Designing a minibinder for MazG

The target is the MazG nucleotide pyrophosphohydrolase from Mahella.

Target sequence: MHLNWNAMRDEVNDLLDTKGFKESLNNKWQLAALLHTEVVELQLADNTDEEELELADLFIRALNLVIANDMDLSQCDFSDTSWMTLLKQNRDFRAVDCLNYAIVQYTEAIKKHKGLTEENHSIIMILQALIQYADILGLDINHIFRRKMDINWGRPYRYGTGMEEPAYS

Starting binder: SELAERAAKEVQRKRERGETFSEADQANLAIAAFAAANRDDDEFDLDDDVGDDEFADLFDEALNMTPEELQEFLESLS

Structure prediction before any mutation:
């Protein structure tokens, strides 16, 4: 599977700008709360279709963090996944448990003011855990991302009208 | 909220089966339910009345909850 992370980030950025959500990137606690919400919705999904859409939402939420921290993903190292291997071996973690752990690491970094280096490390961990989760489900990240972004682009309101919760959260 | 209700049911199911919770599981469930309960009906964002300190305090508490405490918390938000 080939992923153009910076192209995906750039499209999410264009979406946020067009739909009027760029200012939401200034509140990292709110971004963290939405991550926690999405991962719980993924875990509680009632069917495969809902699970795919929630997983795509998580990728988009993780890319919101990338945009907020101005990360260049082409310069990031995704190769060291040993932290997931150790958790699986030592604590019997499933893929979703690794994802939960990574999201908690981000919130911990924000809460303790650990700085951008630690924030960015946890964001990479989230992306690594999401890639593993998609792989275990046999899902093409490019496909589910395209599907969810098309839904988001088709939504009619971002500026003071009602919101469609299933597609954006 | 609906999310808090579903989360409470899942915690109850795990408790009945003797399944365990990681600290991350507890934090995710508590935070998600709290965030969902504090949203306006028409918005994706948290309610303006929810402050960073309250969210941070809940995060710390959730990491140390017992399964019984977690279930009670989630039910209180349902």
């Amino acid at each position: 599977m080939h992923l153009n992370w910076n192209a995906m980030r750039d499209e999410v950025n264009d979406l946020l700008d067009t739909k009027g959500f760029k200012e939401s990137l200034n509140n990292k606690w709110q971004l963290a709360a939405l991550l926690h919400t999405e991962v719980v919705e993924l875990q509680l999904a009632d069917n495969t279709d809902e699970e795919e859409l929630e997983l795509a939402d998580l990728f988009i939420r993780a890319l919101n963090l990338v945009i907020a921290n101005d990360m260049d993903l082409s310069q990031c190292d995704f190769s060291d996944t040993s932290w997931m291997t150790l958790l699986k071996q030592n604590r019997d973690f499933r893929a979703v448990d690794c994802l939960n752990y990574a999201i908690v690491q981000y919130t911990e970094a924000i809460k303790k003011h650990k700085g951008l280096t630690e924030e960015n490390h946890s964001i990479i961990m989230i992306l690594q855990a999401l890639i593993q989760y998609a792989d275990i489900l046999g899902l093409d990240i490019n496909h589910i991302f395209r599907r969810k972004m098309d839904i988001n682009w088709g939504r009619p309101y971002r500026y003071g009208t009602g919101m469609e919760e299933p597609a954006y959260s | 909220s609906e999310l808090a209700e579903r989360a409470a049911k899942e915690v109850q199911r795990k408790r009945e089966r003797g399944e365990t919770f990681s600290e991350a599981d507890q934090a995710n469930l508590a935070i998600a339910a709290f965030a969902a309960a504090n949203r306006d009906d028409d918005e994706f964002d948290l309610d303006d009345d929810v402050g960073d300190d309250e969210f941070a305090d809940l995060f710390d508490e959730a990491l140390n909850m017992t399964p019984e405490e977690l279930q009670e918390f989630l039910e209180s938000l349902s």

Every structure and outcome here is a computer prediction, and none comes from a laboratory measurement.

Are the binder changes Asp45Gly and Leu46Phe bad news for binding? In the binder's loop, Asp45 grazes the target's Gln30 and Leu46 rests against it. Yes, predicted binding weakens, and the starting design stays. Phe46 also reaches the target's Leu34, but glycine may loosen the loop, or the ring may fit awkwardly.

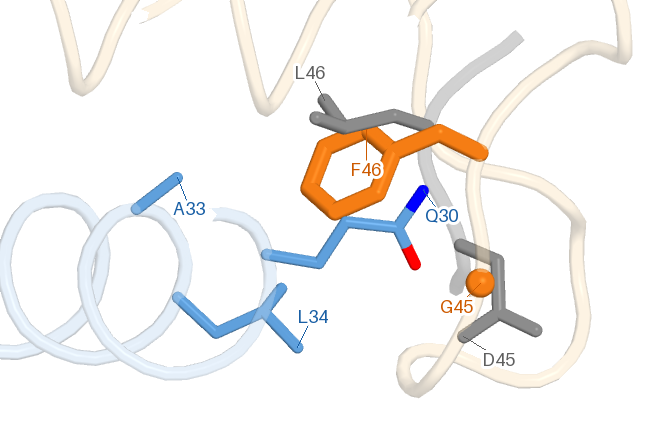
Leu46Phe and Asp45Gly by the target's Gln30, Ala33 and Leu34, with old side chains gray, new ones orange and target residues blue. Throughout, dashed lines are the polar contacts of just the one model drawn; the text goes by what most predictions agree on, which may be fewer bonds.

Do Ala32His and Ala35Ser favour or disfavour binding? On helix 2, Ala32 sits against the target's Thr37 and Val40, while Ala35 brushes its Ala33 and Thr37. They strongly disfavour predicted binding and are dropped. The binder can no longer be placed reliably, perhaps because this close-fitting face tolerates a rigid ring or added polarity poorly.

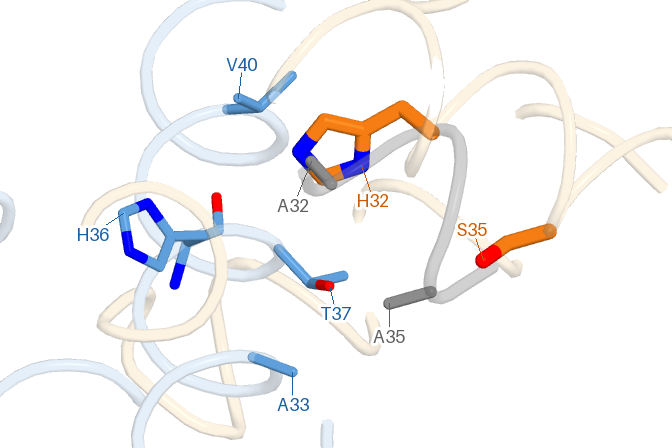
Ala32His and Ala35Ser laid onto the earlier pose, near the target's Ala33, His36, Thr37 and Val40.

Is Leu63Trp an upgrade? Leu63, on helix 3, has no lasting contact with the target. No, it is a large predicted downgrade and is discarded. The binding position becomes uncertain. Contacts don't explain this, though tryptophan might disrupt the binder's own packing.

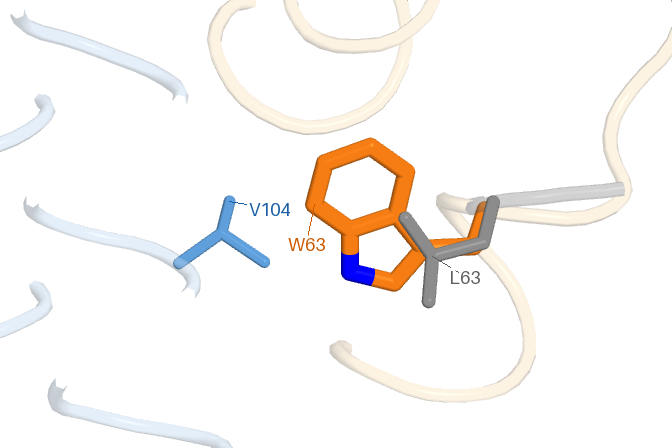
Leu63Trp near the target's Val104.

Are Arg6Lys and Phe59Ile bad news? Arg6, on helix 1, touches the target's Leu44, hydrogen-bonds to its backbone and forms a salt bridge with the target's Asp46. Phe59, on helix 3, covers the target's Val104, Thr107, Glu108 and Lys111. No, predicted binding hardly moves, and neither is kept. Lysine preserves arginine's interactions, while isoleucine holds only Thr107 and Lys111. New contacts from the binder's Leu3 and Arg39 may compensate.

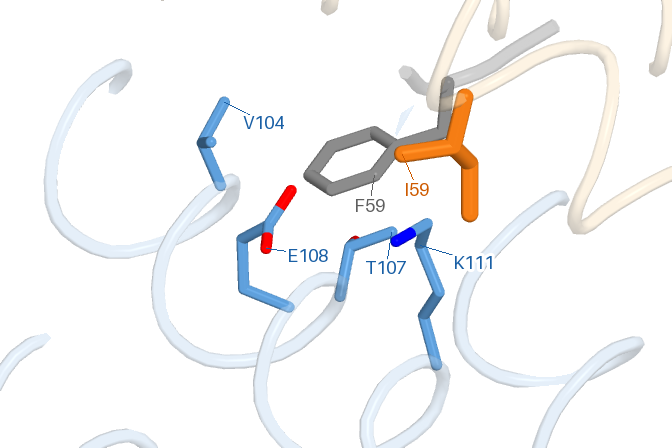
Phe59Ile beside the target's Val104, Thr107, Glu108 and Lys111.

Does Asp25Arg favour or disfavour binding? Asp25, on helix 2, hydrogen-bonds to the target's Asn100 but lies near its negative Asp97. It does neither in the prediction, so aspartate stays. Arginine loses the bond and approaches the target's positive Arg94, apparently trading one repulsion for another.

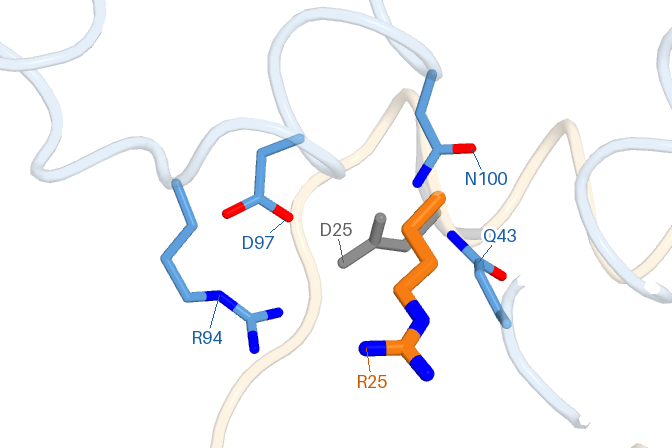
Asp25Arg among the target's Gln43, Arg94, Asp97 and Asn100.

Do Arg39His and Ala56Ile make an upgrade? The loop's Arg39 skims the target's Leu34 and Thr37, and Ala56, on helix 3, meets its Trp29 and Lys111. No, they are a predicted downgrade and are set aside. His39 loses touch with the target, while Ile56 adds bulk without new partners. Either could be responsible.

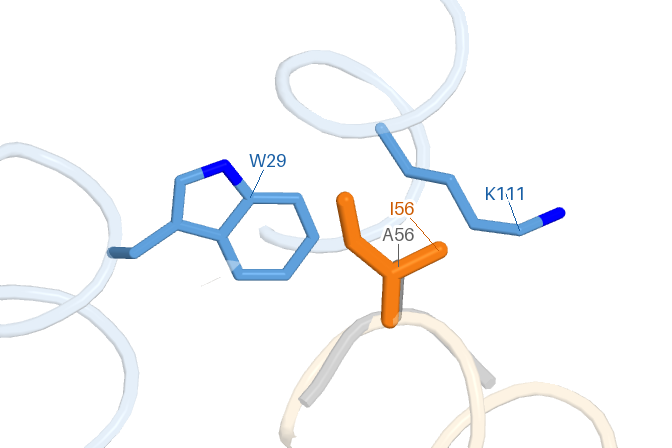
Ala56Ile by the target's Trp29 and Lys111.

Are Asn28Ser and Phe44Tyr bad news? Asn28, on helix 2, hydrogen-bonds to the target's His36 and Asn100 and touches its Val39. The loop's Phe44 leans on the target's Tyr168. No, they are good news for predicted binding, and both carry forward. Ser28 keeps both hydrogen bonds. Tyr44 settles among the target's Leu16, Phe21, Arg61 and Tyr159, hydrogen-bonding to Asn64 and, through backbone, to Arg61. A ring with a polar tip plausibly suits this mixed pocket, though serine may contribute too.

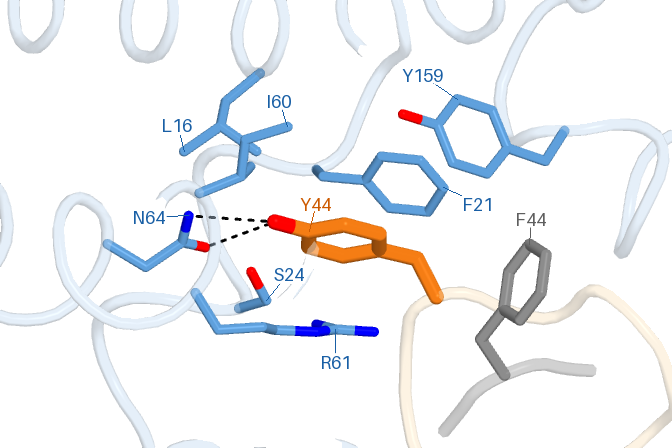
Phe44Tyr with the target's Leu16, Phe21, Arg61, Asn64 and Tyr159.

Do Leu3Gln and Arg6Lys favour or disfavour binding? On helix 1, Leu3 lies against the target's Val40 and Glu41, while Arg6 holds its Leu44 and now pairs with its Glu50. They sharply disfavour modelled binding and are dropped. No dependable binding position emerges. Lysine was tolerated in an earlier pair, so suspicion falls on losing the hydrophobic leucine.

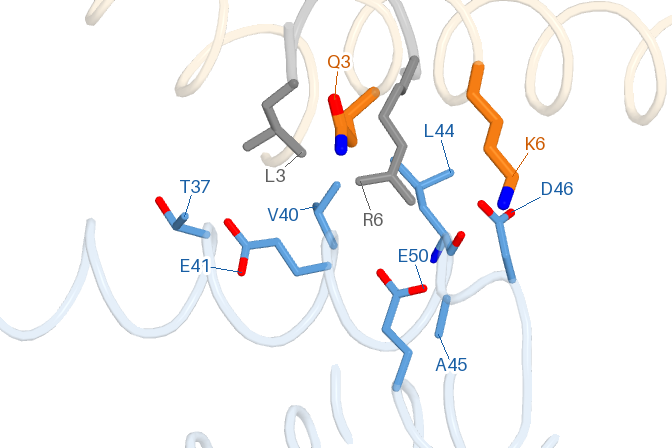
Leu3Gln and Arg6Lys laid onto the earlier pose, near the target's Val40, Glu41, Leu44 and Glu50.

Are Tyr44Phe and Val50Leu an upgrade on the best design so far? Tyr44 occupies the pocket by the target's Phe21 and Asn64, while Val50, also in the loop, makes no persistent contact. No, they are a large predicted downgrade, and neither is kept. Phe44 touches the target's Leu16, Phe21 and Ser24 but loses both hydrogen bonds, and Leu50 just grazes its Asn27. The missing hydroxyl is the likelier cause, although this round doesn't isolate it.

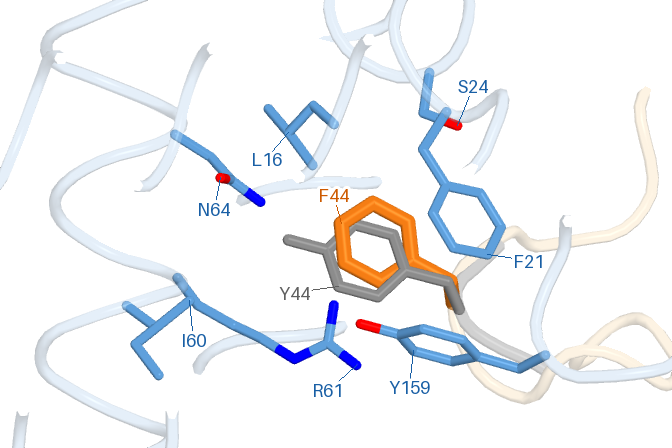
Tyr44Phe with the target's Leu16, Phe21, Ser24, Arg61 and Asn64.

Is Asp25Glu bad news? By now, Asp25 only brushes the target's Gln43 and Asn100. No, predicted binding improves, and the change is kept. Glutamate hydrogen-bonds to Gln43 despite lying near the target's Asp97. Its extra carbon probably supplies the necessary reach.

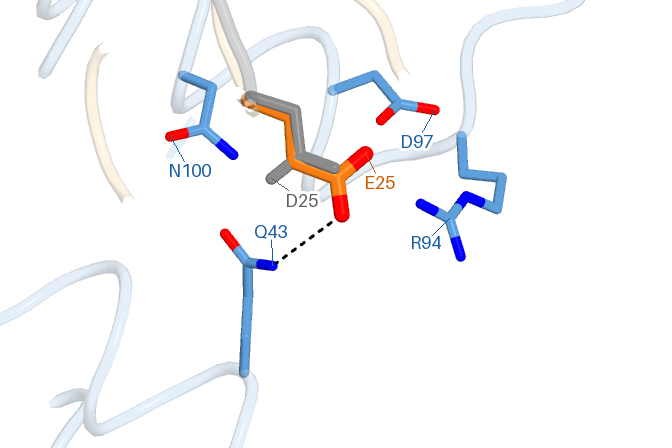
Asp25Glu among the target's Gln43, Arg94, Asp97 and Asn100.

Does Glu25Asn favour or disfavour binding? Glu25 bonds to the target's Gln43 and shares a negative charge with its nearby Asp97. It does neither in the model, so glutamate stays. Asparagine keeps the bond without the repulsion, though the binder's Glu23 loses a salt bridge to the target's Arg91. Since this shorter residue also works, the bond seems to matter more than length or charge.

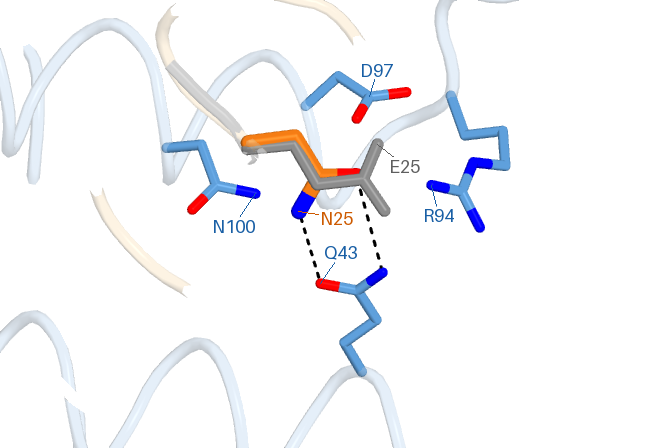
Glu25Asn among the target's Gln43, Arg94, Asp97 and Asn100.

Do Glu10His and Lys14Arg make an upgrade? On helix 1, Glu10 touches the target's Leu44, and Lys14 sits near its like-charged Arg94. Yes, they are a predicted upgrade, and both join the best design so far. His10 keeps Leu44 and adds a hydrogen bond to the target's Gln43. Arg14 still faces Arg94, making histidine the more plausible contributor.

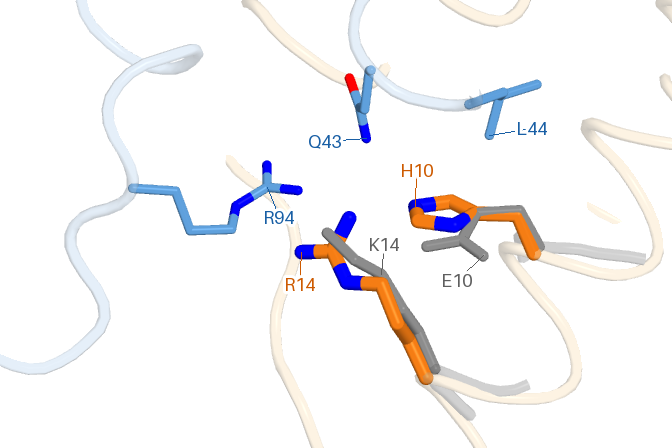
Glu10His and Lys14Arg near the target's Gln43, Leu44 and Arg94.

Are Ala32Met and Tyr44Asn bad news? Ala32 meets the target's Thr37 and Val40, and Tyr44 fills the pocket between its Phe21 and Asn64. Yes, predicted binding falls, and both are dropped. Met32 keeps alanine's partners, but Asn44 makes no stable contact, and the binder's Arg39 loses its contacts too. Polarity without a ring seems insufficient to anchor the loop.

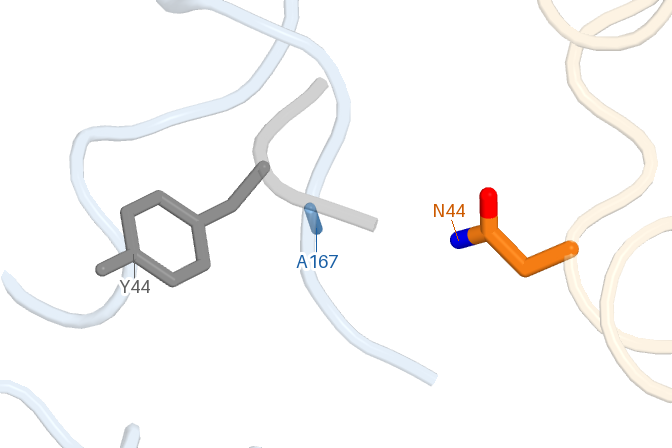
Tyr44Asn near the target's Ala167, with the old binder laid onto the new pose.

Do Arg14Met and Ala27Phe favour or disfavour binding? Arg14 lies near the target's Arg94, and Ala27, on helix 2, lightly touches its His36 and Val104. They disfavour predicted binding and are not kept. Met14 loses contact, while Phe27 presses against the target's His36, Val104 and Thr107. The binder's Ala24 and Asp60 each lose a packing contact, so the ring may be wedging the surfaces apart.

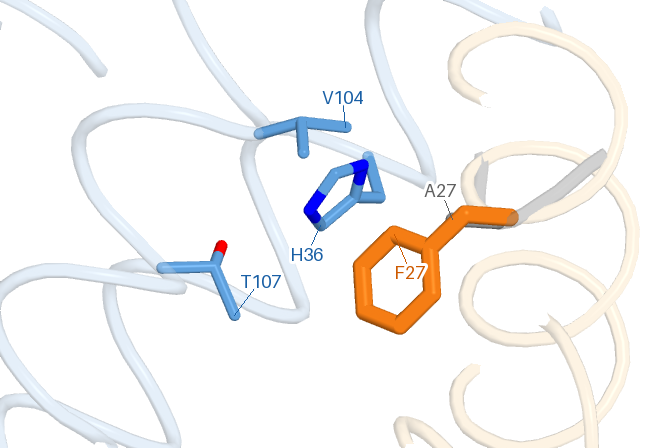
Ala27Phe against the target's His36, Val104 and Thr107.

Are Glu43Pro and Phe55Leu an upgrade? The loop's Glu43 touches the target's Thr161, and Phe55, on helix 3, contacts its Trp29 and Ala33. Yes, they are a predicted upgrade, and both carry forward. Leu55 retains Trp29. Pro43 nestles against the target's Phe21 and Tyr159 and takes over the backbone hydrogen bond to Arg61 from the binder's Tyr44. The binder's Asp42 and Leu46 gain bonds to the target's Arg158 and Gln30, respectively. Proline may stiffen the loop in a useful shape, though leucine's share is unknown.

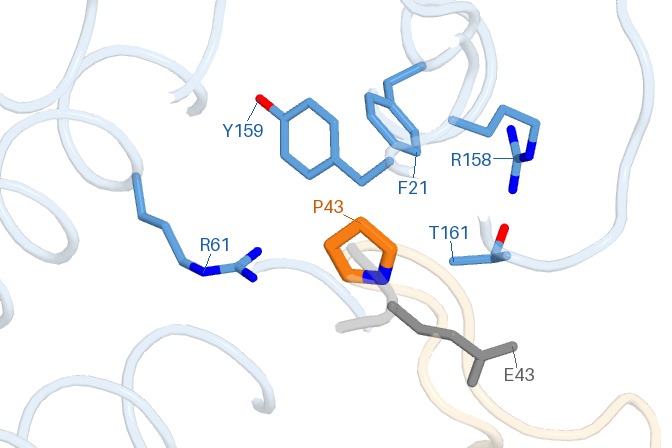
Glu43Pro among the target's Phe21, Arg61, Arg158, Tyr159 and Thr161.

Is Glu75Leu bad news? Glu75, on helix 4, lies away from the target. No, it is neither good nor bad for predicted binding, and glutamate stays. Leucine makes no contact either, which probably explains the indifference, although the binder's Arg6 loses its salt bridge to the target's Glu50.

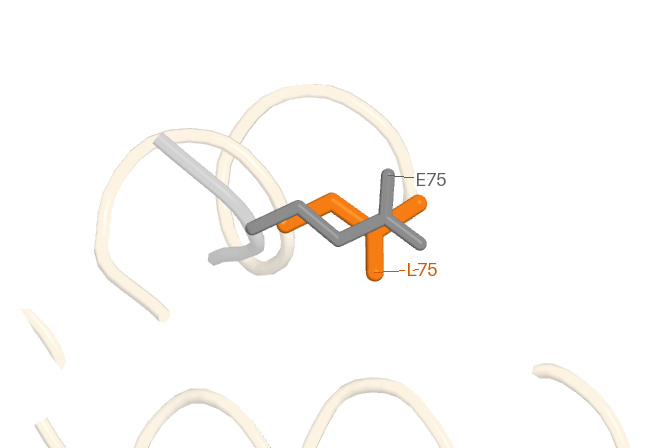
Glu75Leu, with no target residue close enough to draw.

Do Tyr44Arg and Phe59Leu favour or disfavour binding? Tyr44 now touches the target's Leu16, Phe21 and Ser24 and bonds to its Asn64, while Phe59 rests on its Thr107 and Lys111. They disfavour predicted binding and are dropped. Arg44 keeps only Phe21, the binder's Pro43 loses its packing, and Leu59 shifts to the target's Thr107 and Glu108. Isoleucine was tolerated at 59 in an earlier pair, so losing tyrosine again looks the likelier cause.

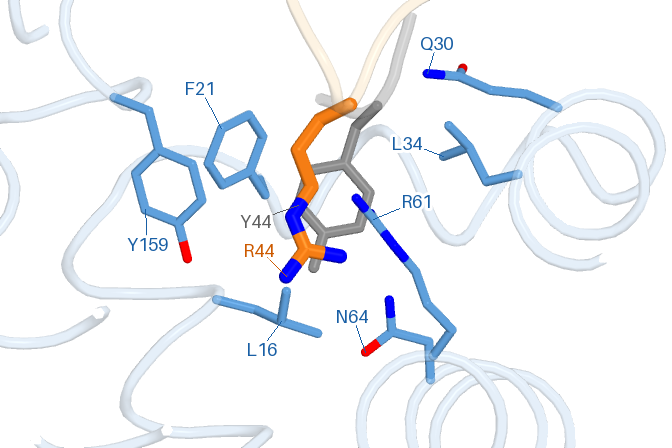
Tyr44Arg near the target's Leu16, Phe21, Arg61, Asn64 and Tyr159.

The best design overall carries Glu10His, Lys14Arg, Asp25Glu, Asn28Ser, Glu43Pro, Phe44Tyr and Phe55Leu. It is predicted to bind far better than the starting design, with a confidently modelled interface.

Final binder: SELAERAAKHVQRRRERGETFSEAEQASLAIAAFAAANRDDDPYDLDDDVGDDELADLFDEALNMTPEELQEFLESLS

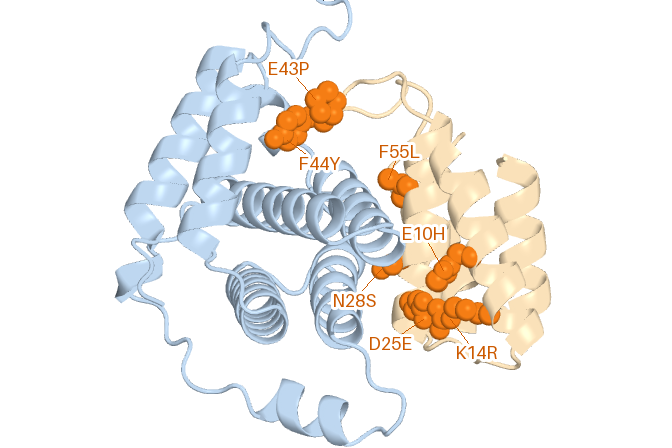
The final complex, with the target pale blue, the binder pale orange and side chains that differ from the start as orange spheres.

The predictions favour a loop with proline at binder position 43 and tyrosine at 44, offering rings to the target's Phe21 and hydrogen bonds to its Arg61 and Asn64. Acidic neighbours at 42 and 45 pair with the target's Arg158. On the helices, they favour hydrophobic Leu3 by the target's Val40, a positive side chain at 6, hydrogen bonds from 10 and 25 to the target's Gln43, and a small polar residue at 28 for its His36 and Asn100. Helix 3 supplies hydrophobic side chains at 55 and 59 for the target's Trp29 and Thr107, plus Asp60 for its Lys111.

The predictions argue against tryptophan at binder position 63 and, less certainly because the changes came in pairs, against replacing Tyr44, making position 3 polar, or enlarging the alanines at 27, 32 and 56.